# Nanobody substitutions against a DUF4431 domain-containing protein

The target is a DUF4431 domain-containing protein from Rhodanobacteraceae.

Target sequence: MKTLALTASFVWLMSVPLTASAGTMKGEPKVISTDVCSVLKTPETFVNQVIRLRGLVYLGEDHMNISDKACPGQGIELVIKSDPVFKQKDVHHFYVQMNHQGRKGIATITGLFQSDPSPLTPYVLNIQHVKDVAPRK

Starting nanobody, numbered sequentially: EVQLVESGGGVVQPGRSLRLSCAASGFSIMLFRMHWVRQAPGKGLEWIGNISFIGTTYYNPSLKSLVTISRDDSTNTLYLQMNSLRAEDTAIYYCARSAQGSKAIAYWGKGTLVTVSS

Here is the predicted structure of the unmutated complex.
């Protein structure tokens, strides 16, 4: 016997990328709303996609990452590959604030998820936009 | 195009101080670990120190009391302050940038010559 109501709830979680795609006009970049843990579980499926996710951003001495307590032990490396993107007010203010204000904060990041032959992680999120910043002390 | 241009070198008497500058273009220095390295005549490269994304500085222990690394993010400029200069500090001084997310040096400046001579 099929219980369509229960499956609909779990399907809605799985269909978030589909609804995000449905809102995109032809020729516009598609932005997939997801979360850190989902990306870390199947990173290959997000490569070359513009994604949006929210999490704890940490600015380290050589890197920046975004993480989620729900999947501890890993984060997604954040990079800013484009100097014009770094000079955007949202990105610049966020980075300067993190640099001067305790090196941890919560933010919503939109960027291009890429396979990049970097040292410890094969993937990076190349930042395009930052919003809803909540710095921590 | 990533460019690093050192300046402030020249002839200086022993015991004096000197500040070297490194003008960076094509990238923002606060997004990378930045280094100073020197090479004395006939010698190998000697790492002087670096400054991290967050402004933490690290130095070669043998030089720590003589040098200070700083940066000015608004002018995109890295500095090396050297004090109590000695003849053995005669070298070409290089500014260098790490690769993204790494301590490994990926880009080098052209260098500036410092000669410490009476």

All structures and binding effects described here are computed predictions, not laboratory measurements.

## Trial 1

Problem: Would you estimate that R to Y at position 33, with S to N at position 52, strengthens, weakens or preserves binding?

Solution: It greatly weakens predicted binding. Binder R33 in CDR1 forms salt bridges with target E61 and D62, and binder S52 in CDR2 rests against E61. The variant cannot be placed reliably. Losing the positive charge is a plausible cause, but neither substitution is tested alone.

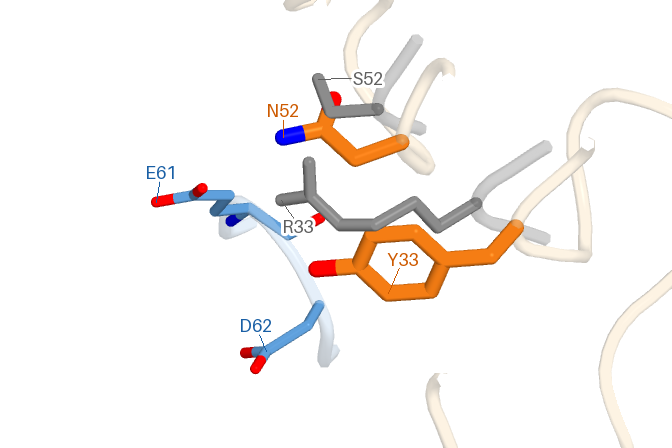
R to Y at position 33 and S to N at position 52, with old side chains gray, new ones orange, and target E61 and D62 blue. These views use one predicted model apiece and draw its polar contacts as dashes; the discussion ignores those that don't recur across predictions.

## Trial 2

Problem: Does K to R at position 103 improve binding?

Solution: No, it is predicted to be roughly neutral. This CDR3 lysine only grazes target D62. Arginine adds packing and a salt bridge there, yet brings no clear benefit, so the starting design stays.

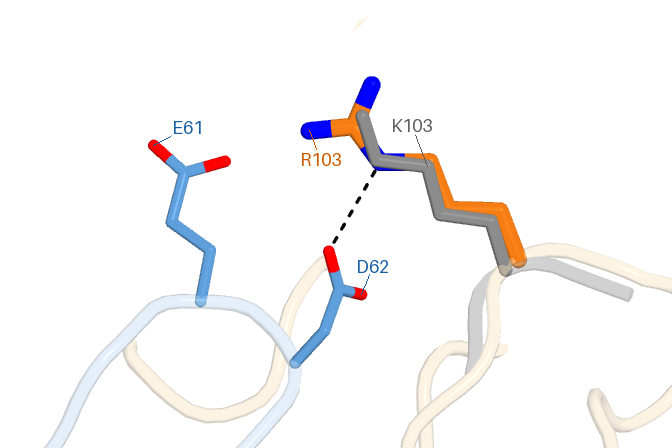
K to R at position 103, with target E61 and D62.

## Trial 3

Problem: True or false: K to T at position 103 weakens binding.

Solution: False; predicted binding hardly shifts. Threonine, like lysine, just brushes target D62. Elsewhere, binder F53 gains packing and a backbone hydrogen bond with target Y95, and binder D73 hydrogen-bonds to target H92, while binder S28 loses its bond to target D83. The substitution is not kept.

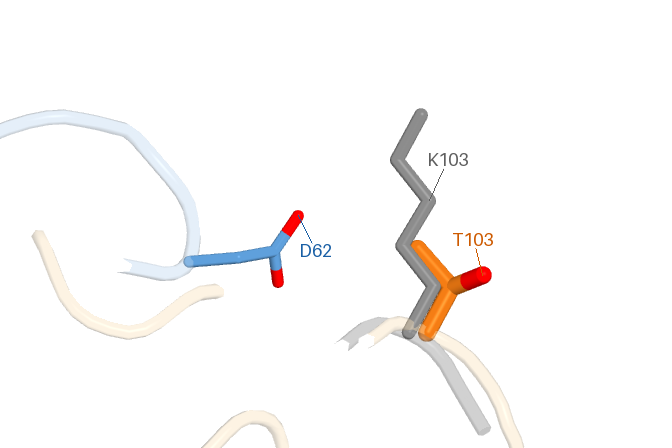
K to T at position 103, with target D62.

## Trial 4

Problem: Say whether M to G at position 30, with L to F at position 31, hurts or helps binding.

Solution: It hurts badly in the prediction. Both original CDR1 residues lie against target F86 and Y95, and binder L31 also reaches target I80. The variant has no dependable placement. Glycine removes a hydrophobic side chain and phenylalanine adds bulk, so either could spoil the fit.

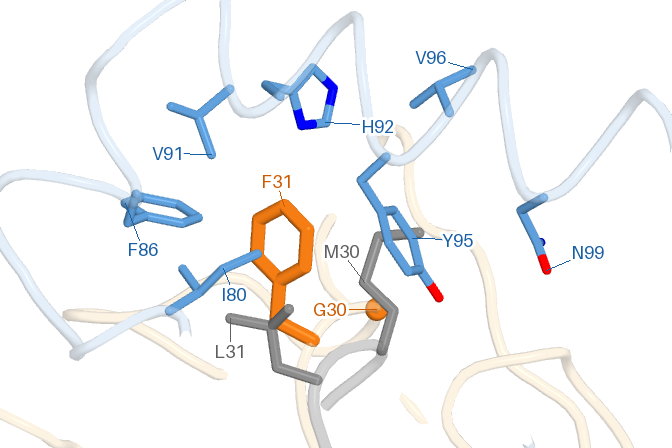
M to G at position 30 and L to F at position 31, with target residues including I80, F86 and Y95.

## Trial 5

Problem: By your estimate, does K to P at position 103 strengthen, weaken or preserve binding?

Solution: It strengthens predicted binding, giving the best design so far. Proline scarcely meets target D62, and the shifts elsewhere match those seen with threonine, so the contacts do not explain the gain. Proline may restrain CDR3 in a way that lysine, arginine and threonine cannot.

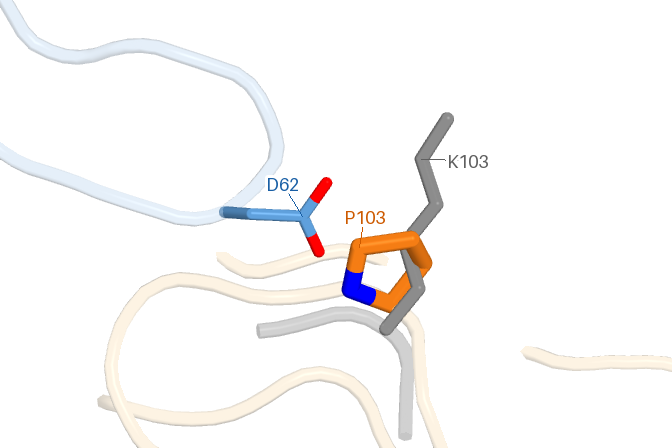
K to P at position 103, with target D62.

## Trial 6

Problem: Does S to A at position 52, with S to D at position 102, improve binding?

Solution: No, modelled binding is worse. In the best design so far, binder S52 hydrogen-bonds to target E61, which alanine's side chain cannot do. Binder position 102 trades a faint contact with target D62 for one with target P119. The lost hydroxyl or the added negative charge near an acidic patch could be responsible.

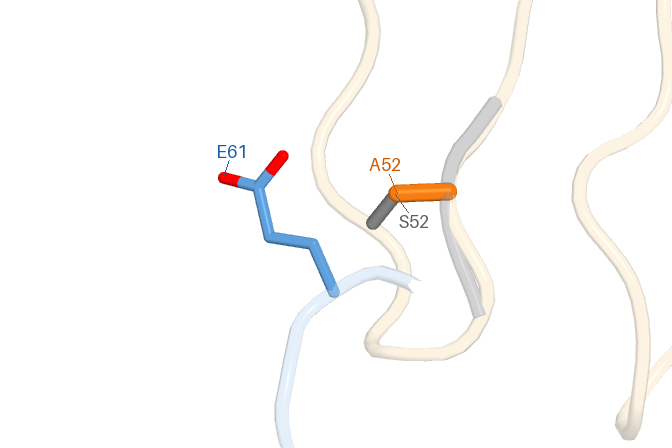
S to A at position 52, with target E61.

## Trial 7

Problem: True or false: M to I at position 30, with R to H at position 33, weakens binding.

Solution: True; predicted binding is far weaker, and no trustworthy complex emerges. Histidine, shorter than arginine and mostly uncharged, probably cannot preserve the salt bridges to target E61 and D62. Branched isoleucine may also fit target F86 and Y95 less well than flexible methionine. The two effects cannot be separated.

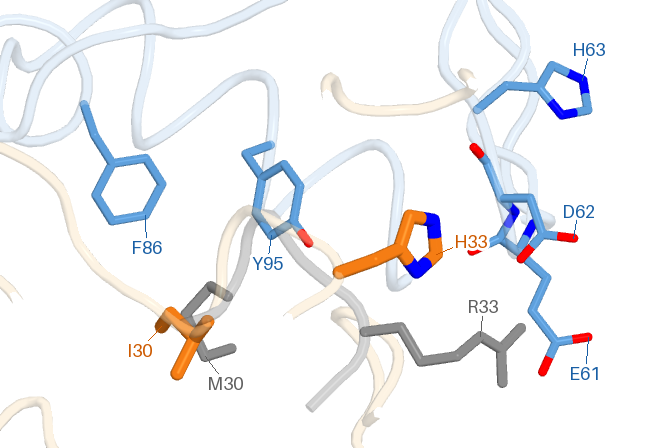
M to I at position 30 and R to H at position 33, with target E61, D62, H63, F86 and Y95.

## Trial 8

Problem: Does L to W at position 31 hurt or help binding?

Solution: It is predicted to hurt severely. Leucine nestles against target I80, F86 and Y95, whereas the variant cannot be positioned with confidence. Tryptophan is also hydrophobic, so its size or shape is the likely obstacle.

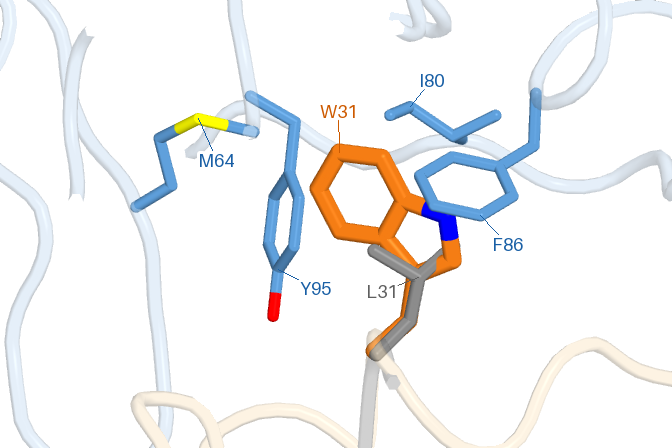
L to W at position 31, overlaid on the earlier design's pose, with target M64, I80, F86 and Y95.

## Trial 9

Problem: Do you expect L to F at position 31 to strengthen, weaken or preserve binding?

Solution: It sharply weakens computed binding, again leaving the placement uncertain. The patch around target I80, F86 and Y95 appears to prefer leucine to an aromatic ring. This substitution could account for trial 4 by itself, though that does not show glycine at position 30 is harmless.

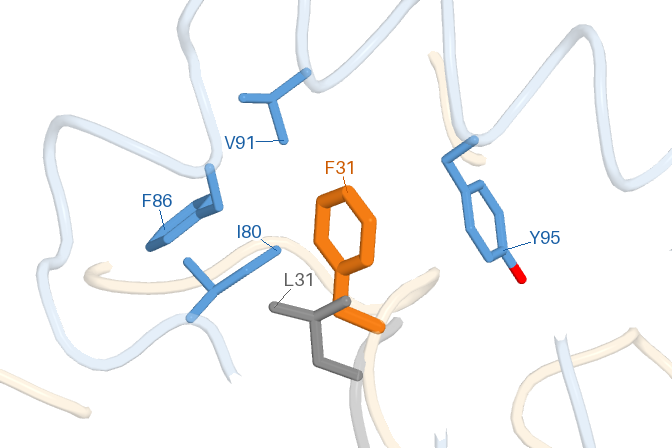
L to F at position 31, with target I80, F86, V91 and Y95.

## Trial 10

Problem: Does M to D at position 30 improve binding?

Solution: No, predicted binding is much worse. Methionine lies against target F86 and Y95, and its backbone hydrogen-bonds to Y95. The variant finds no convincing arrangement, probably because a short, charged side chain is costly to bury against aromatic rings.

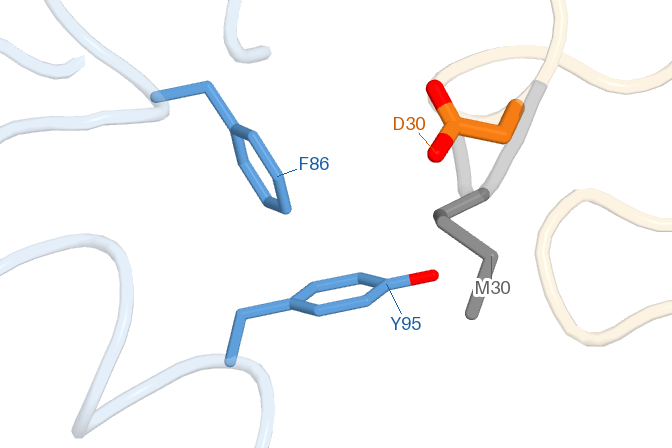
M to D at position 30, with target F86 and Y95.

## Trial 11

Problem: True or false: F to R at position 53 weakens binding.

Solution: False; predicted binding is far stronger, and R53 joins P103 in the best design so far. Phenylalanine contacts target L59, E61, D62, M64 and Y95. Arginine lies along target L59 and H63 and hydrogen-bonds to the backbone of G60 and H63, while its own backbone bonds to target N99. Its long, flexible side chain, tipped with hydrogen-bond donors, seems well matched to this stretch of backbone.

Elsewhere, binder S28 bonds to target D83 again and binder M30 reaches target V96, while binder D73 loses its bond to target H92.

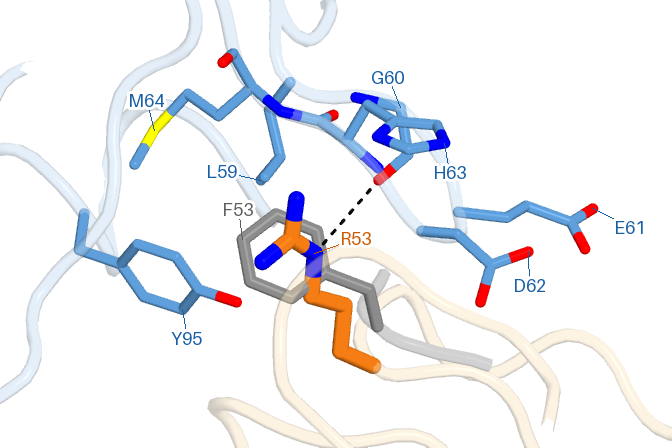
F to R at position 53, with target L59 through M64 and Y95.

## Trial 12

Problem: Say whether I to S at position 54 hurts or helps binding.

Solution: It hurts greatly, as modelled. Isoleucine sits against target L59, E61 and R103, while serine only skims target E61, N99 and R103. Binder S52, R53 and Y58 also lose packing, although R53 gains a bond to the backbone of target E61. Hydrophobic bulk here seems to help seat CDR2.

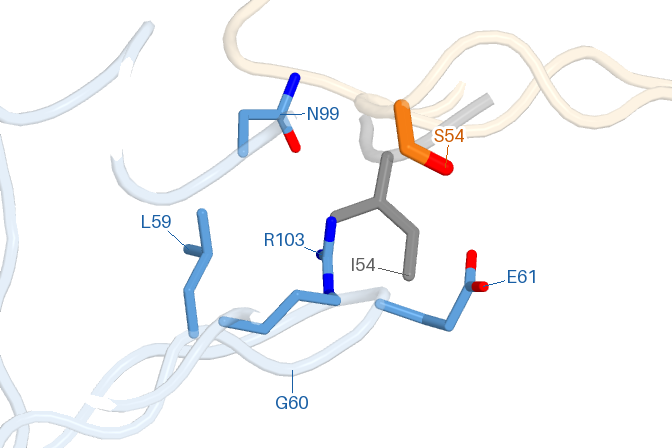
I to S at position 54, with target L59, G60, E61, N99 and R103.

## Trial 13

Problem: Would you estimate that I to L at position 54, with G to R at position 101, strengthens, weakens or preserves binding?

Solution: It strengthens predicted binding, and both substitutions are kept. Leucine retains isoleucine's contacts and adds target G60. Binder G101 makes a backbone hydrogen bond with target D62. Arginine instead forms salt bridges with target E77 and D116, rests against E77, V79 and V124, and hydrogen-bonds to S118 and the backbone of D116 and T121. Reaching this second acidic patch may help, but neither substitution can be credited alone.

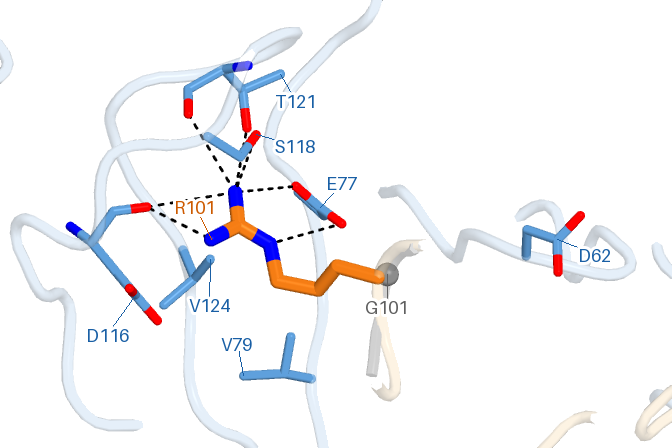
G to R at position 101, with target D62, E77, V79, D116, S118, T121 and V124.

## Trial 14

Problem: Does R to Y at position 53 improve binding?

Solution: No, computed binding is far worse. Tyrosine contacts target E61, D62 and H63 and makes backbone-mediated hydrogen bonds with E61, D62 and N99. It lacks arginine's contact with target L59 and bonds to the G60 and H63 backbone. Binder M30 gains target N99, while binder P103 loses its packing against D62. With phenylalanine also inferior, arginine's particular hydrogen bonds appear to matter more than aromatic packing.

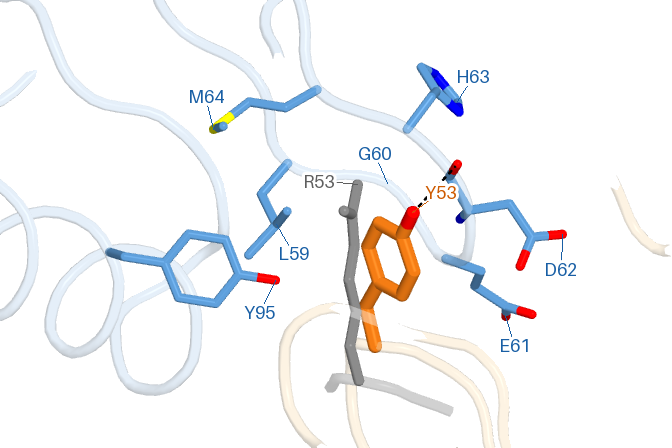
R to Y at position 53, with target L59 through M64 and Y95.

## Trial 15

Problem: True or false: P to R at position 103 weakens binding.

Solution: False; predicted binding changes little, and proline stays. Proline by now rests against target D62, and arginine keeps that contact while adding a salt bridge. As in trial 2, the bridge brings no clear gain, perhaps because immobilizing and desolvating arginine offsets it.

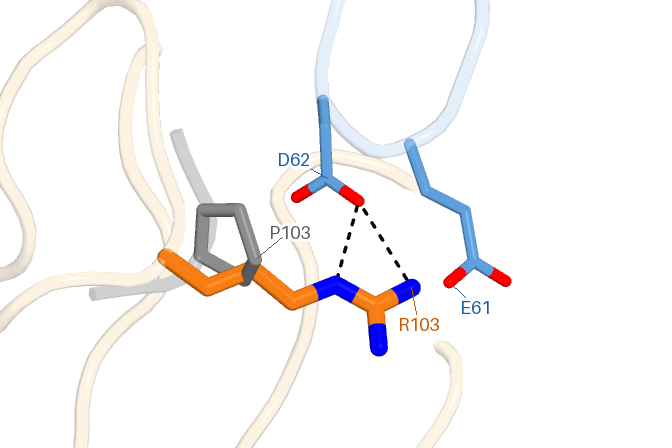
P to R at position 103, with target E61 and D62.

## The resulting design

The overall best design is predicted to bind far better than the start. It carries F to R at position 53, I to L at position 54, G to R at position 101 and K to P at position 103.

Final sequence: EVQLVESGGGVVQPGRSLRLSCAASGFSIMLFRMHWVRQAPGKGLEWIGNISRLGTTYYNPSLKSLVTISRDDSTNTLYLQMNSLRAEDTAIYYCARSAQRSPAIAYWGKGTLVTVSS

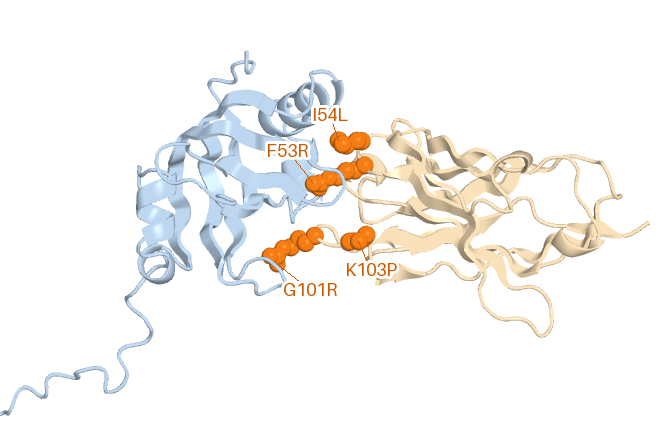
The final complex, with the target pale blue, the binder pale orange and the substituted side chains as orange spheres.

## What this target wants

The predictions favor methionine at binder position 30 and leucine at 31, against target F86 and Y95. Around target L59 through H63, they favor arginine at 53 to bond with the backbone and leucine or isoleucine at 54 for packing. Binder R33, S52 and Y58 meet target E61 and seem worth keeping, though the first two are changed only in pairs and Y58 is untested. In CDR3, the predictions favor proline at 103 and, alongside L54, arginine at 101 reaching target E77 and D116.

They disfavor aspartate at binder position 30, aromatic rings at 31 or 53, and serine at 54. An extra salt bridge from position 103 to target D62 offers no clear predicted benefit.